A binder at this site must cover exposed aromatic rings and prolines while also satisfying the charges and backbone groups of a neighbouring loop. The target is the glutamine amidotransferase type-1 domain of glutamine-hydrolyzing GMP synthase from Nitratiruptor sp., and the binder is a nanobody.

Target sequence: PIVILDFGSQYTQLIARRLREVGVYCEIYPFFEPIENIRAKKPQGIILSGGPASVYEPDAPRVDKAIYELGIPVLGICYGMQLITVDFGGQVVRALEHEYGKAKLYFDPIHGKVCPLFEGTKDGQIVWMSHGDKVTELPAGFIRIAHTDNSPYAAIANEEKQIYALQFHPEVSHSQEGQKILENFARKICGITSK

Starting nanobody: EVQLVESGGGVVQPGGSLRLSCAASGFTYPSRYNYWYRQAAGIERELIASIVAGDIITYADSVKGRFTISRDNSENTMYLQMNSLRAEDTGLYYCVKILPVYNPSLPPKPVWGQGTLVTVSS

Folding the sequences together gives this model.
Amino acid sequence: PIVILDFGSQYTQLIARRLREVGVYCEIYPFFEPIENIRAKKPQGIILSGGPASVYEPDAPRVDKAIYELGIPVLGICYGMQLITVDFGGQVVRALEHEYGKAKLYFDPIHGKVCPLFEGTKDGQIVWMSHGDKVTELPAGFIRIAHTDNSPYAAIANEEKQIYALQFHPEVSHSQEGQKILENFARKICGITSK
Amino acid sequence: EVQLVESGGGVVQPGGSLRLSCAASGFTYPSRYNYWYRQAAGIERELIASIVAGDIITYADSVKGRFTISRDNSENTMYLQMNSLRAEDTGLYYCVKILPVYNPSLPPKPVWGQGTLVTVSS
């Protein structure tokens, strides 16, 4: 299954719905679920949801970092991207203005190849942004795989560790091809072949 | 000593209402991360409502439109108003608050109440 860790996003249930609509089994757990319980589910992939917190605050929700060492792919969405960034030594800043609404997503191919996450989707597609914090320095081992006019790091990846992160919300209908992005994570990156 | 105590549970007919309270003691300041879970017999706990990071509220689809979470920060008390109750709402209801954890190698530390029983039966 795909395990979804919930950081309090209004969209967490939509992540699960989009995956189920394409035949991918998933389960939602709180962000504080003990890692032993997550291991027991034998997940093929882990998704970190968005949430309302700011990662630079001392009481911000976090995960046990051992989650990144399970040998399975991880996808962070919005707050989850920011958490991954900080966990791997990058920088997130609180913007003076909240970014909210539609933006055009432009791919940043690696050696001429588009990240598998975006396979079969359009360069220039509309995605939904809803965040007040933004990534300003990439963590070590991560590369930019997409940007928007206002978010130079709209998507990042560490392909060797199979860790991916998106600043936009692929789960909402305003993100034109977001369901395909989630399906690509499950099938092309996590290797899920079930119906 | 940090404690959470739920109250307001009871027996109610389908379509009825109950108001649950979660009283907190031993906290130095009001918690920013507040959750209601429920557990029916033989089933894993289900997150049904949260109020976090000030006043961001989220509900599970199973209770949306029927349940309302709220809080009173001056008394560090959280509430769950439950309307239009159904038999499937029967279970033990727990409140959870998160204490800050400053050690990135450790999991976050939830504080759980003991639970208050809600029974919806005709």

All structures and binding outcomes here are computational estimates, and none has been measured. Numbering runs sequentially along each chain, without an antibody scheme, and residues belong to the binder unless labelled as the target's.

## Design 1

Y33->K replaces a CDR1 ring lying against target D59 and P61, and P104->F replaces a CDR3 proline grazing target R62 and K65. The pair is predicted to bind much more weakly than the start. No reliable pose emerges, and the two effects cannot be separated.

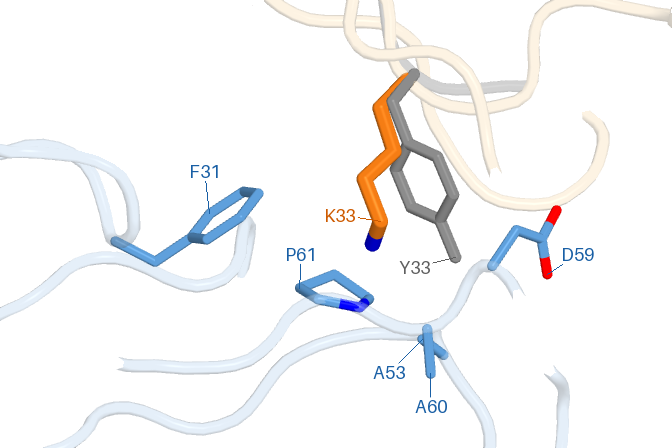
Y33->K overlaid on the earlier pose near target D59 and P61, with the old side chain gray, the new one orange and target residues blue. Throughout, dashed lines are the polar contacts of just the one model drawn; the text counts only contacts that most of the models share.

## Design 2

Y33->N alone puts a small amide in place of the ring on target D59 and P61. Predicted binding is about the same, and the start is retained. The nanobody sits differently, with N33 hydrogen-bonding to target D6, which may offset the lost packing.

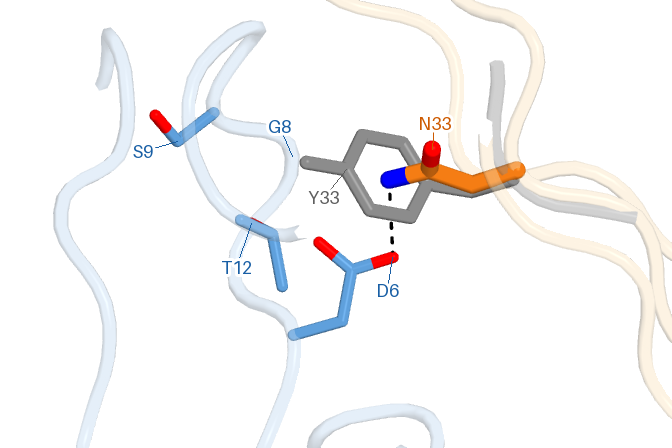
Y33->N near target D6 and G8, with the old binder overlaid on the new pose.

## Design 3

Y35->M exchanges a CDR1 tyrosine that brushes target F31 and F32 for a flexible chain. This design is predicted to bind more weakly. Its placement is uncertain, and the tyrosine's faint contacts do not explain the loss.

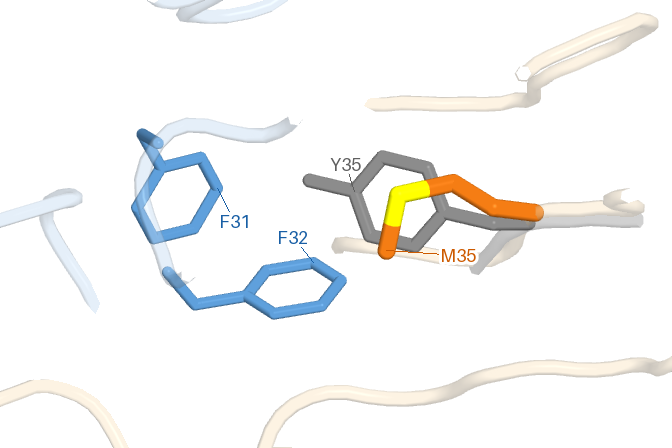
Y35->M beside target F31 and F32.

## Design 4

R32->L removes CDR1 salt bridges to target E57 and D59, Y33->F drops a hydroxyl near target D59 and P61, and I98->E alters a CDR3 contact with target F31 and F32. Predicted binding is far weaker, with no dependable pose. Lost charge pairing and a carboxylate facing aromatic rings are both plausible causes.

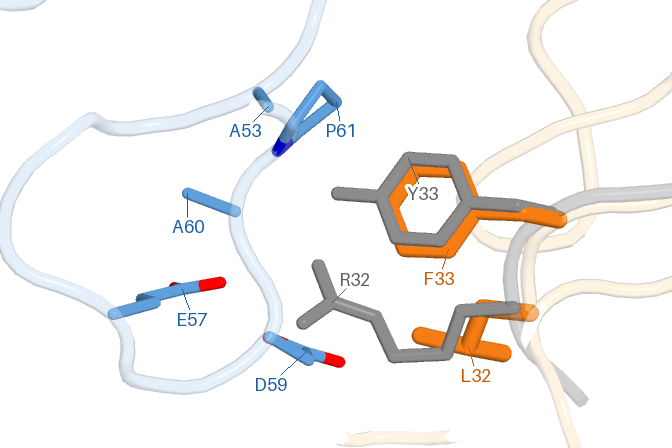
Y33->F and R32->L overlaid on the earlier pose near target E57, D59 and P61.

## Design 5

Y35->F trims the tyrosine bordering target F31 and F32, while I56->F enlarges a CDR2 residue resting on target P52. Together they are predicted to bind more weakly, and the pose is unresolved. Both replacements of Y35 lack its hydroxyl, which may matter, though F56 could also contribute.

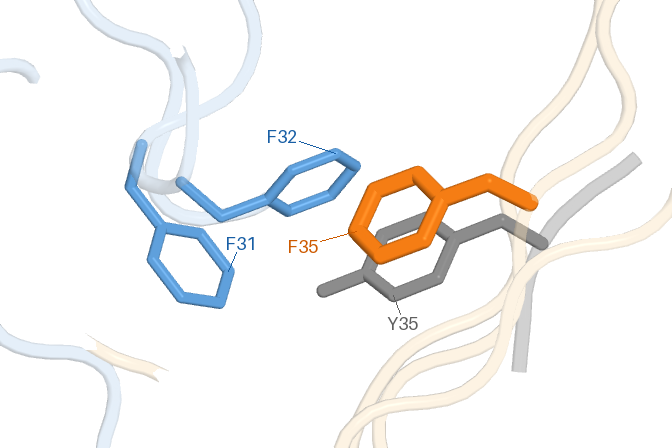
Y35->F beside target F31 and F32.

## Design 6

V52->Y enlarges a CDR2 contact with target P52, and N103->D adds charge at a CDR3 position with no steady partner. Predicted to bind more tightly, this becomes the best design so far. The pose shifts: Y52 lies against target D6 and G8 and hydrogen-bonds to the aspartate, D103 grazes target R62, and R32 stops packing against target D59. Either the new bond or charge attraction could help.

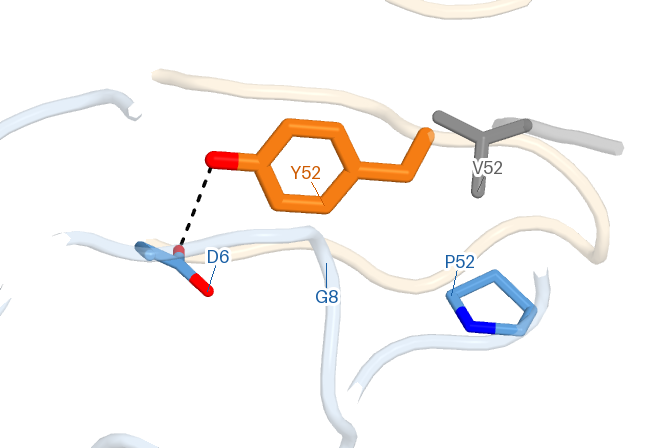
V52->Y among target D6, G8 and P52.

## Design 7

P108->S replaces a CDR3 proline now resting against target F31, P61 and R62. The design is predicted to bind much more tightly, and the change is carried forward. S108 still meets target F31, hydrogen-bonds to the backbone of target A60 and R62, and pairs its own backbone with that of R62. P107 also gains contact with target D64. Serine offers a hydroxyl and a backbone NH, both absent in proline, which probably suit this loop's exposed backbone.

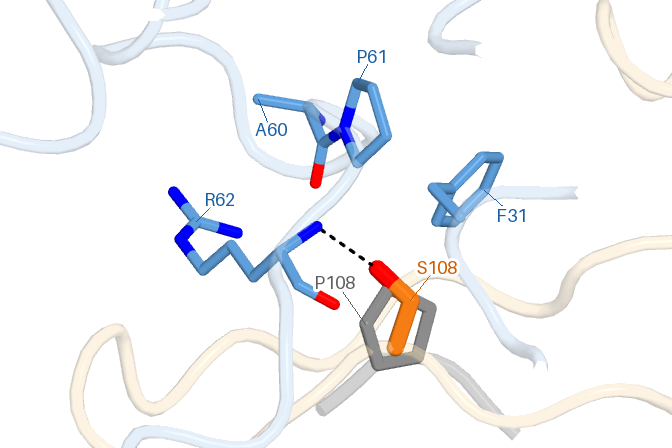
P108->S beside target F31, A60, P61 and R62.

## Design 8

R32->Q neutralizes the partner of target E57 and D59, I98->L moves a branch against target F31 and F32, and S105->I enlarges a residue grazing target K65. Predicted binding is much weaker than for design 7. Without a trustworthy pose, lost salt bridges and a poorer fit on the rings remain only possible explanations.

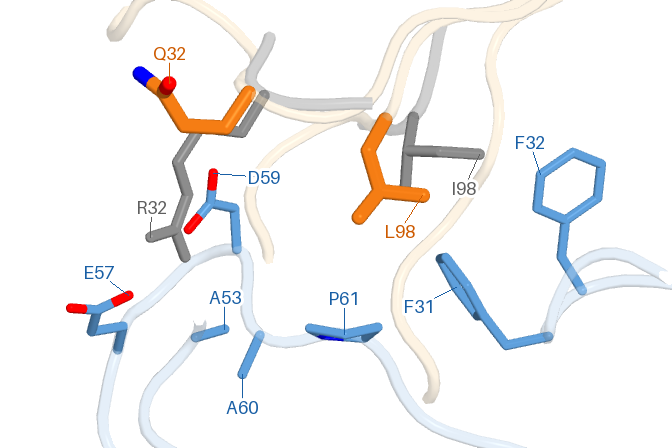
I98->L and R32->Q with target F31, F32, E57 and D59.

## Design 9

Y29->S removes a CDR1 ring from target D59, Y52->A removes another from target D6 and G8, and S108->T adds a methyl to the serine bonded to the target backbone. Predicted binding hardly moves, so design 7 stays. T108 preserves the hydrogen bonds, S29 has no steady partner, A52 skims target G8, and A53 gains target P52. Both tyrosines appear dispensable in this combination.

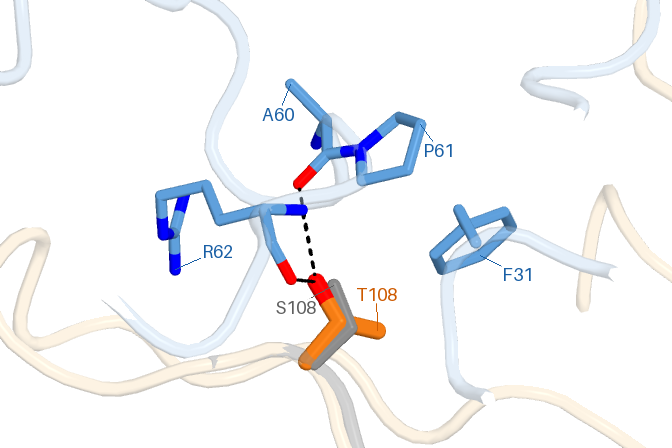
S108->T beside target F31, A60, P61 and R62.

## Design 10

V96->F enlarges a CDR3 contact with target F32, and S108->N replaces the serine bonded to target A60 and R62. The result is predicted to bind far more weakly. In a shifted pose, neither new residue holds a contact, R32 loses its bridge to target D59, and Y33 leaves target F31 and P61. Either larger side chain might displace the nanobody.

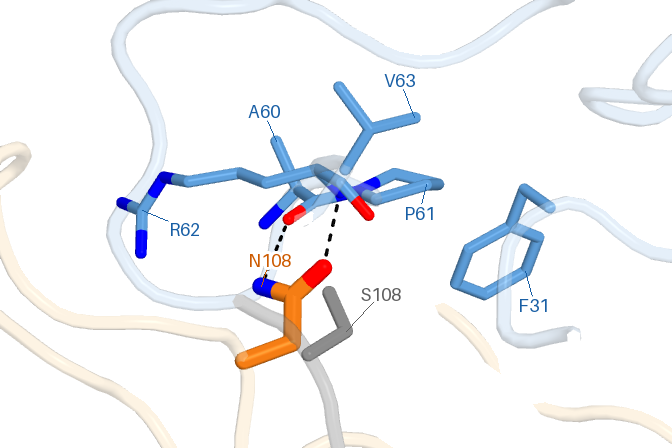
S108->N near target F31, A60 and R62.

## Design 11

V96->W alone places an indole where valine meets target F32. Predicted binding weakens sharply, and no pose is convincing. As with phenylalanine here, the likely difficulty is too little room for a ring.

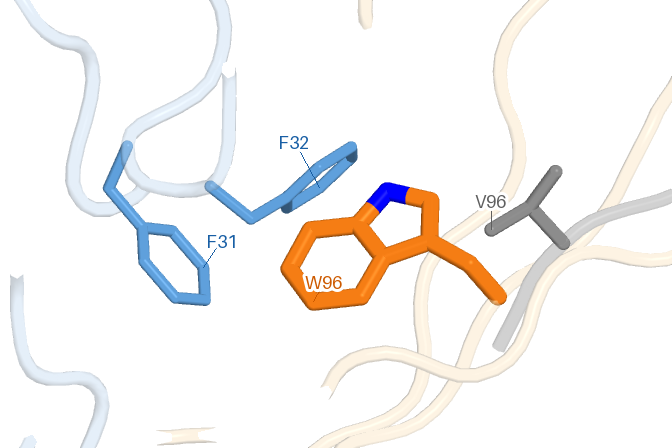
V96->W beside target F31 and F32.

## Design 12

P104->L replaces the proline skimming target R62 and K65. Binding is predicted to be similar, and the change is not kept. Leucine settles against target Y56 and R62, but that extra contact brings no evident benefit.

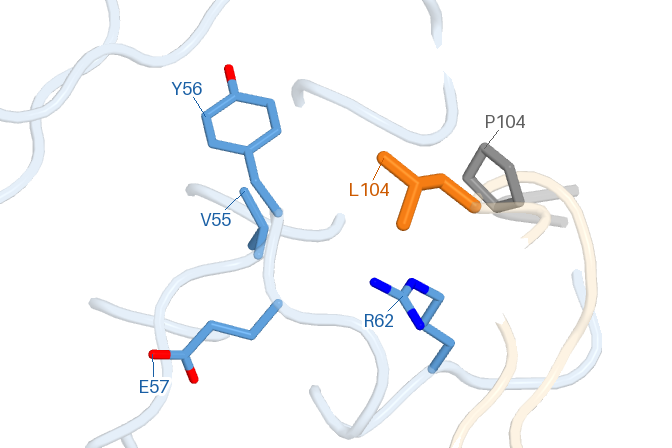
P104->L near target Y56 and R62.

## Design 13

Y52->F deletes the hydroxyl from the ring that touches target G8 and bonds to target D6. Predicted binding stays level with design 7, which is retained. F52 keeps the packing without the hydrogen bond, suggesting that the bond contributes little.

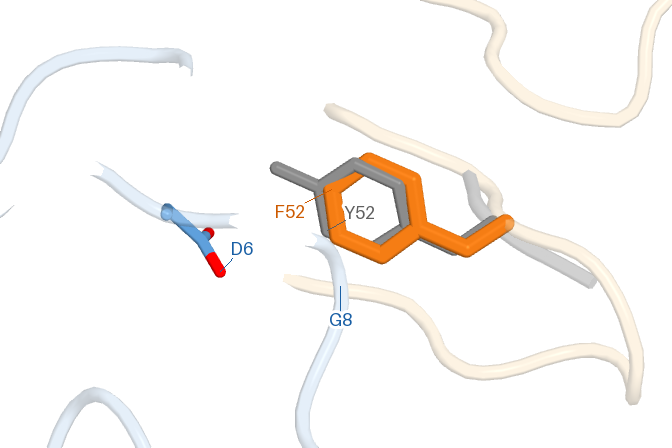
Y52->F beside target D6 and G8.

## Design 14

Y29->F alters the ring on target D59, Y52->V restores valine in place of the ring on target D6 and G8, and P104->I replaces the proline near target R62 and K65. This combination is predicted to bind more tightly and becomes the best design so far.

I104 lies against target Y56 and R62, V52 meets target G8, and F29 has no steady partner. A53 gains target P52, while Y35 loses target P30. Isoleucine's packing may help, but leucine reaches the same residues without a gain, so no single change can take the credit.

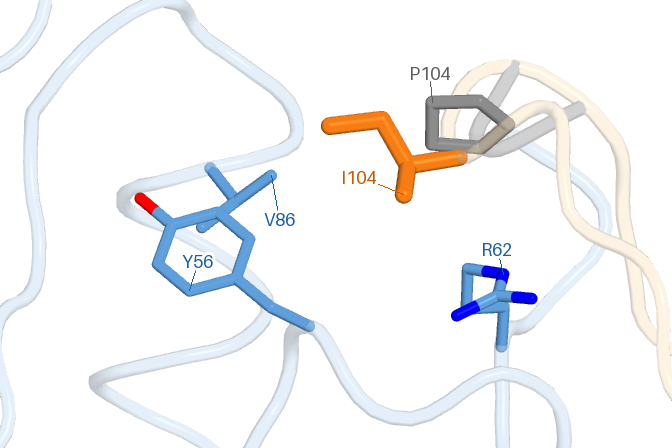
P104->I among target Y56, R62 and V86.

## Design 15

In CDR3, V101->L alters a residue whose backbone bonds to target P58 and R62, and Y102->N removes a ring from target P58. Predicted binding is essentially unchanged, and neither is kept. L101 retains only the bond to target P58 and N102 loses steady contact, so the missing interactions seem individually modest or compensated.

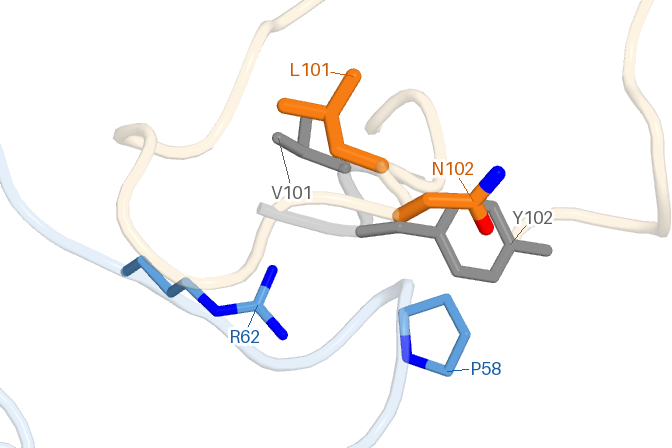
V101->L and Y102->N near target P58 and R62.

## Design 16

L106->E adds charge to a CDR3 residue whose backbone bonds to target R62. It is predicted to bind about as tightly as design 14, which stays. E106 only grazes that arginine, S108 loses its bond to target A60, and Y33 gains target D59. No salt bridge forms, perhaps explaining why the charge adds nothing.

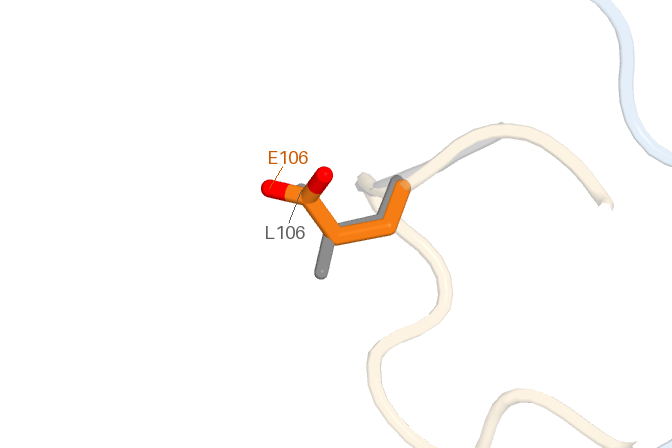
L106->E, with no target residue near enough to draw.

## Design 17

I56->T alters a residue brushing target G8, Q10 and P52, I98->M unbranches the contact with target F31 and F32, and V101->I enlarges the residue bonded to target P58 and R62. This design is predicted to bind much more weakly. The pose shifts, all three positions lack steady contacts, and P100 leaves target P58. Every design replacing I98 fares poorly, hinting that its shape matters, although none changes it alone.

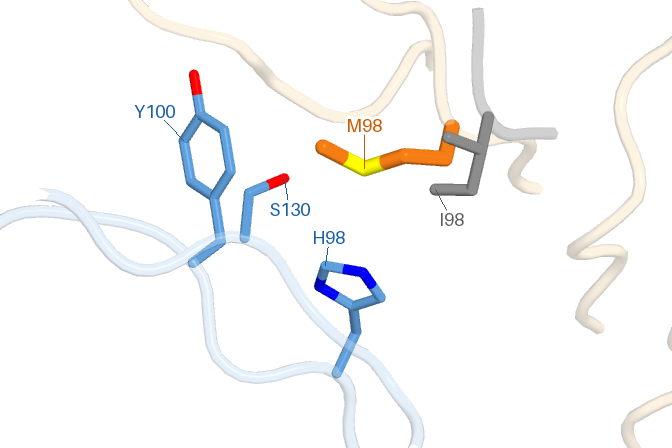
I98->M near target H98, Y100 and S130, with the old binder overlaid on the new pose.

## Design 18

F29->I replaces a ring with no steady partner, and I104->L rearranges the side chain on target Y56 and R62. Predicted binding shows little difference, and neither change is kept. I29 remains unengaged and L104 holds both contacts, suggesting that either aliphatic shape fits.

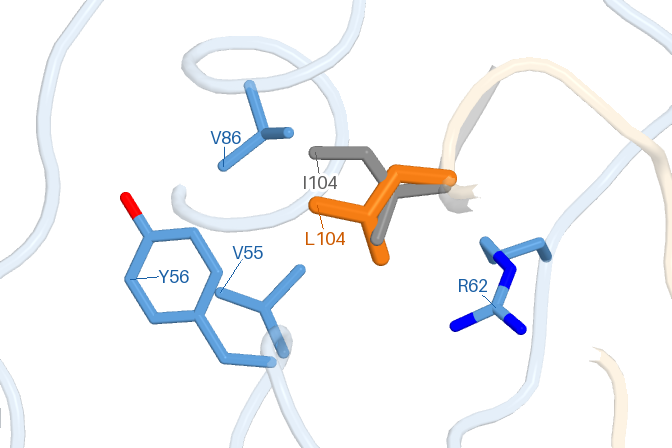
I104->L near target Y56 and R62.

## What the predictions favor

Design 14 is the best overall, with a confidently modelled interface, and is predicted to bind much more tightly than the start. It carries Y29->F, N103->D, P104->I and P108->S.

Final nanobody: EVQLVESGGGVVQPGGSLRLSCAASGFTFPSRYNYWYRQAAGIERELIASIVAGDIITYADSVKGRFTISRDNSENTMYLQMNSLRAEDTGLYYCVKILPVYDISLPSKPVWGQGTLVTVSS

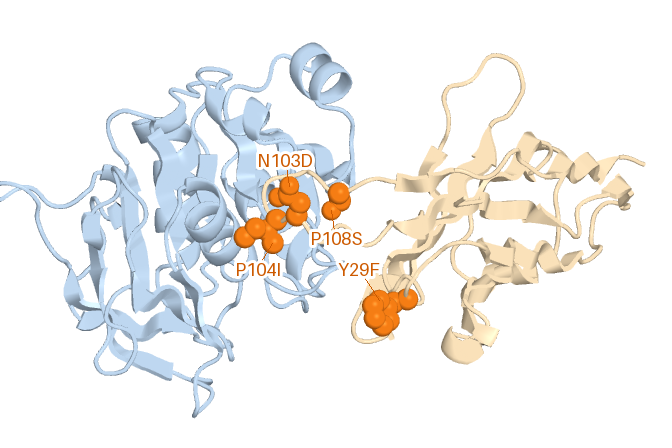
The final complex, with the target pale blue, the binder pale orange and side chains that differ from the start as orange spheres.

The predictions favor a close hydrophobic fit around target F31 and F32, supplied by Y33, Y35, Y37, V96, I98 and P110. They also favor a CDR3 that hydrogen-bonds along the target loop from P58 to R62. The clearest preference is a small hydroxyl residue at position 108: serine, with threonine apparently tolerated. R32 supplies positive charge for target E57 and D59, and isoleucine or leucine at 104 covers target Y56 and R62. Positions 29, 52, 102 and 106 appear more permissive.

The predictions argue against bulky rings at 96, proline at 108 and replacing Y35. On evidence from combined changes only, they also discourage neutralizing R32, reshaping I98 or placing asparagine at 108.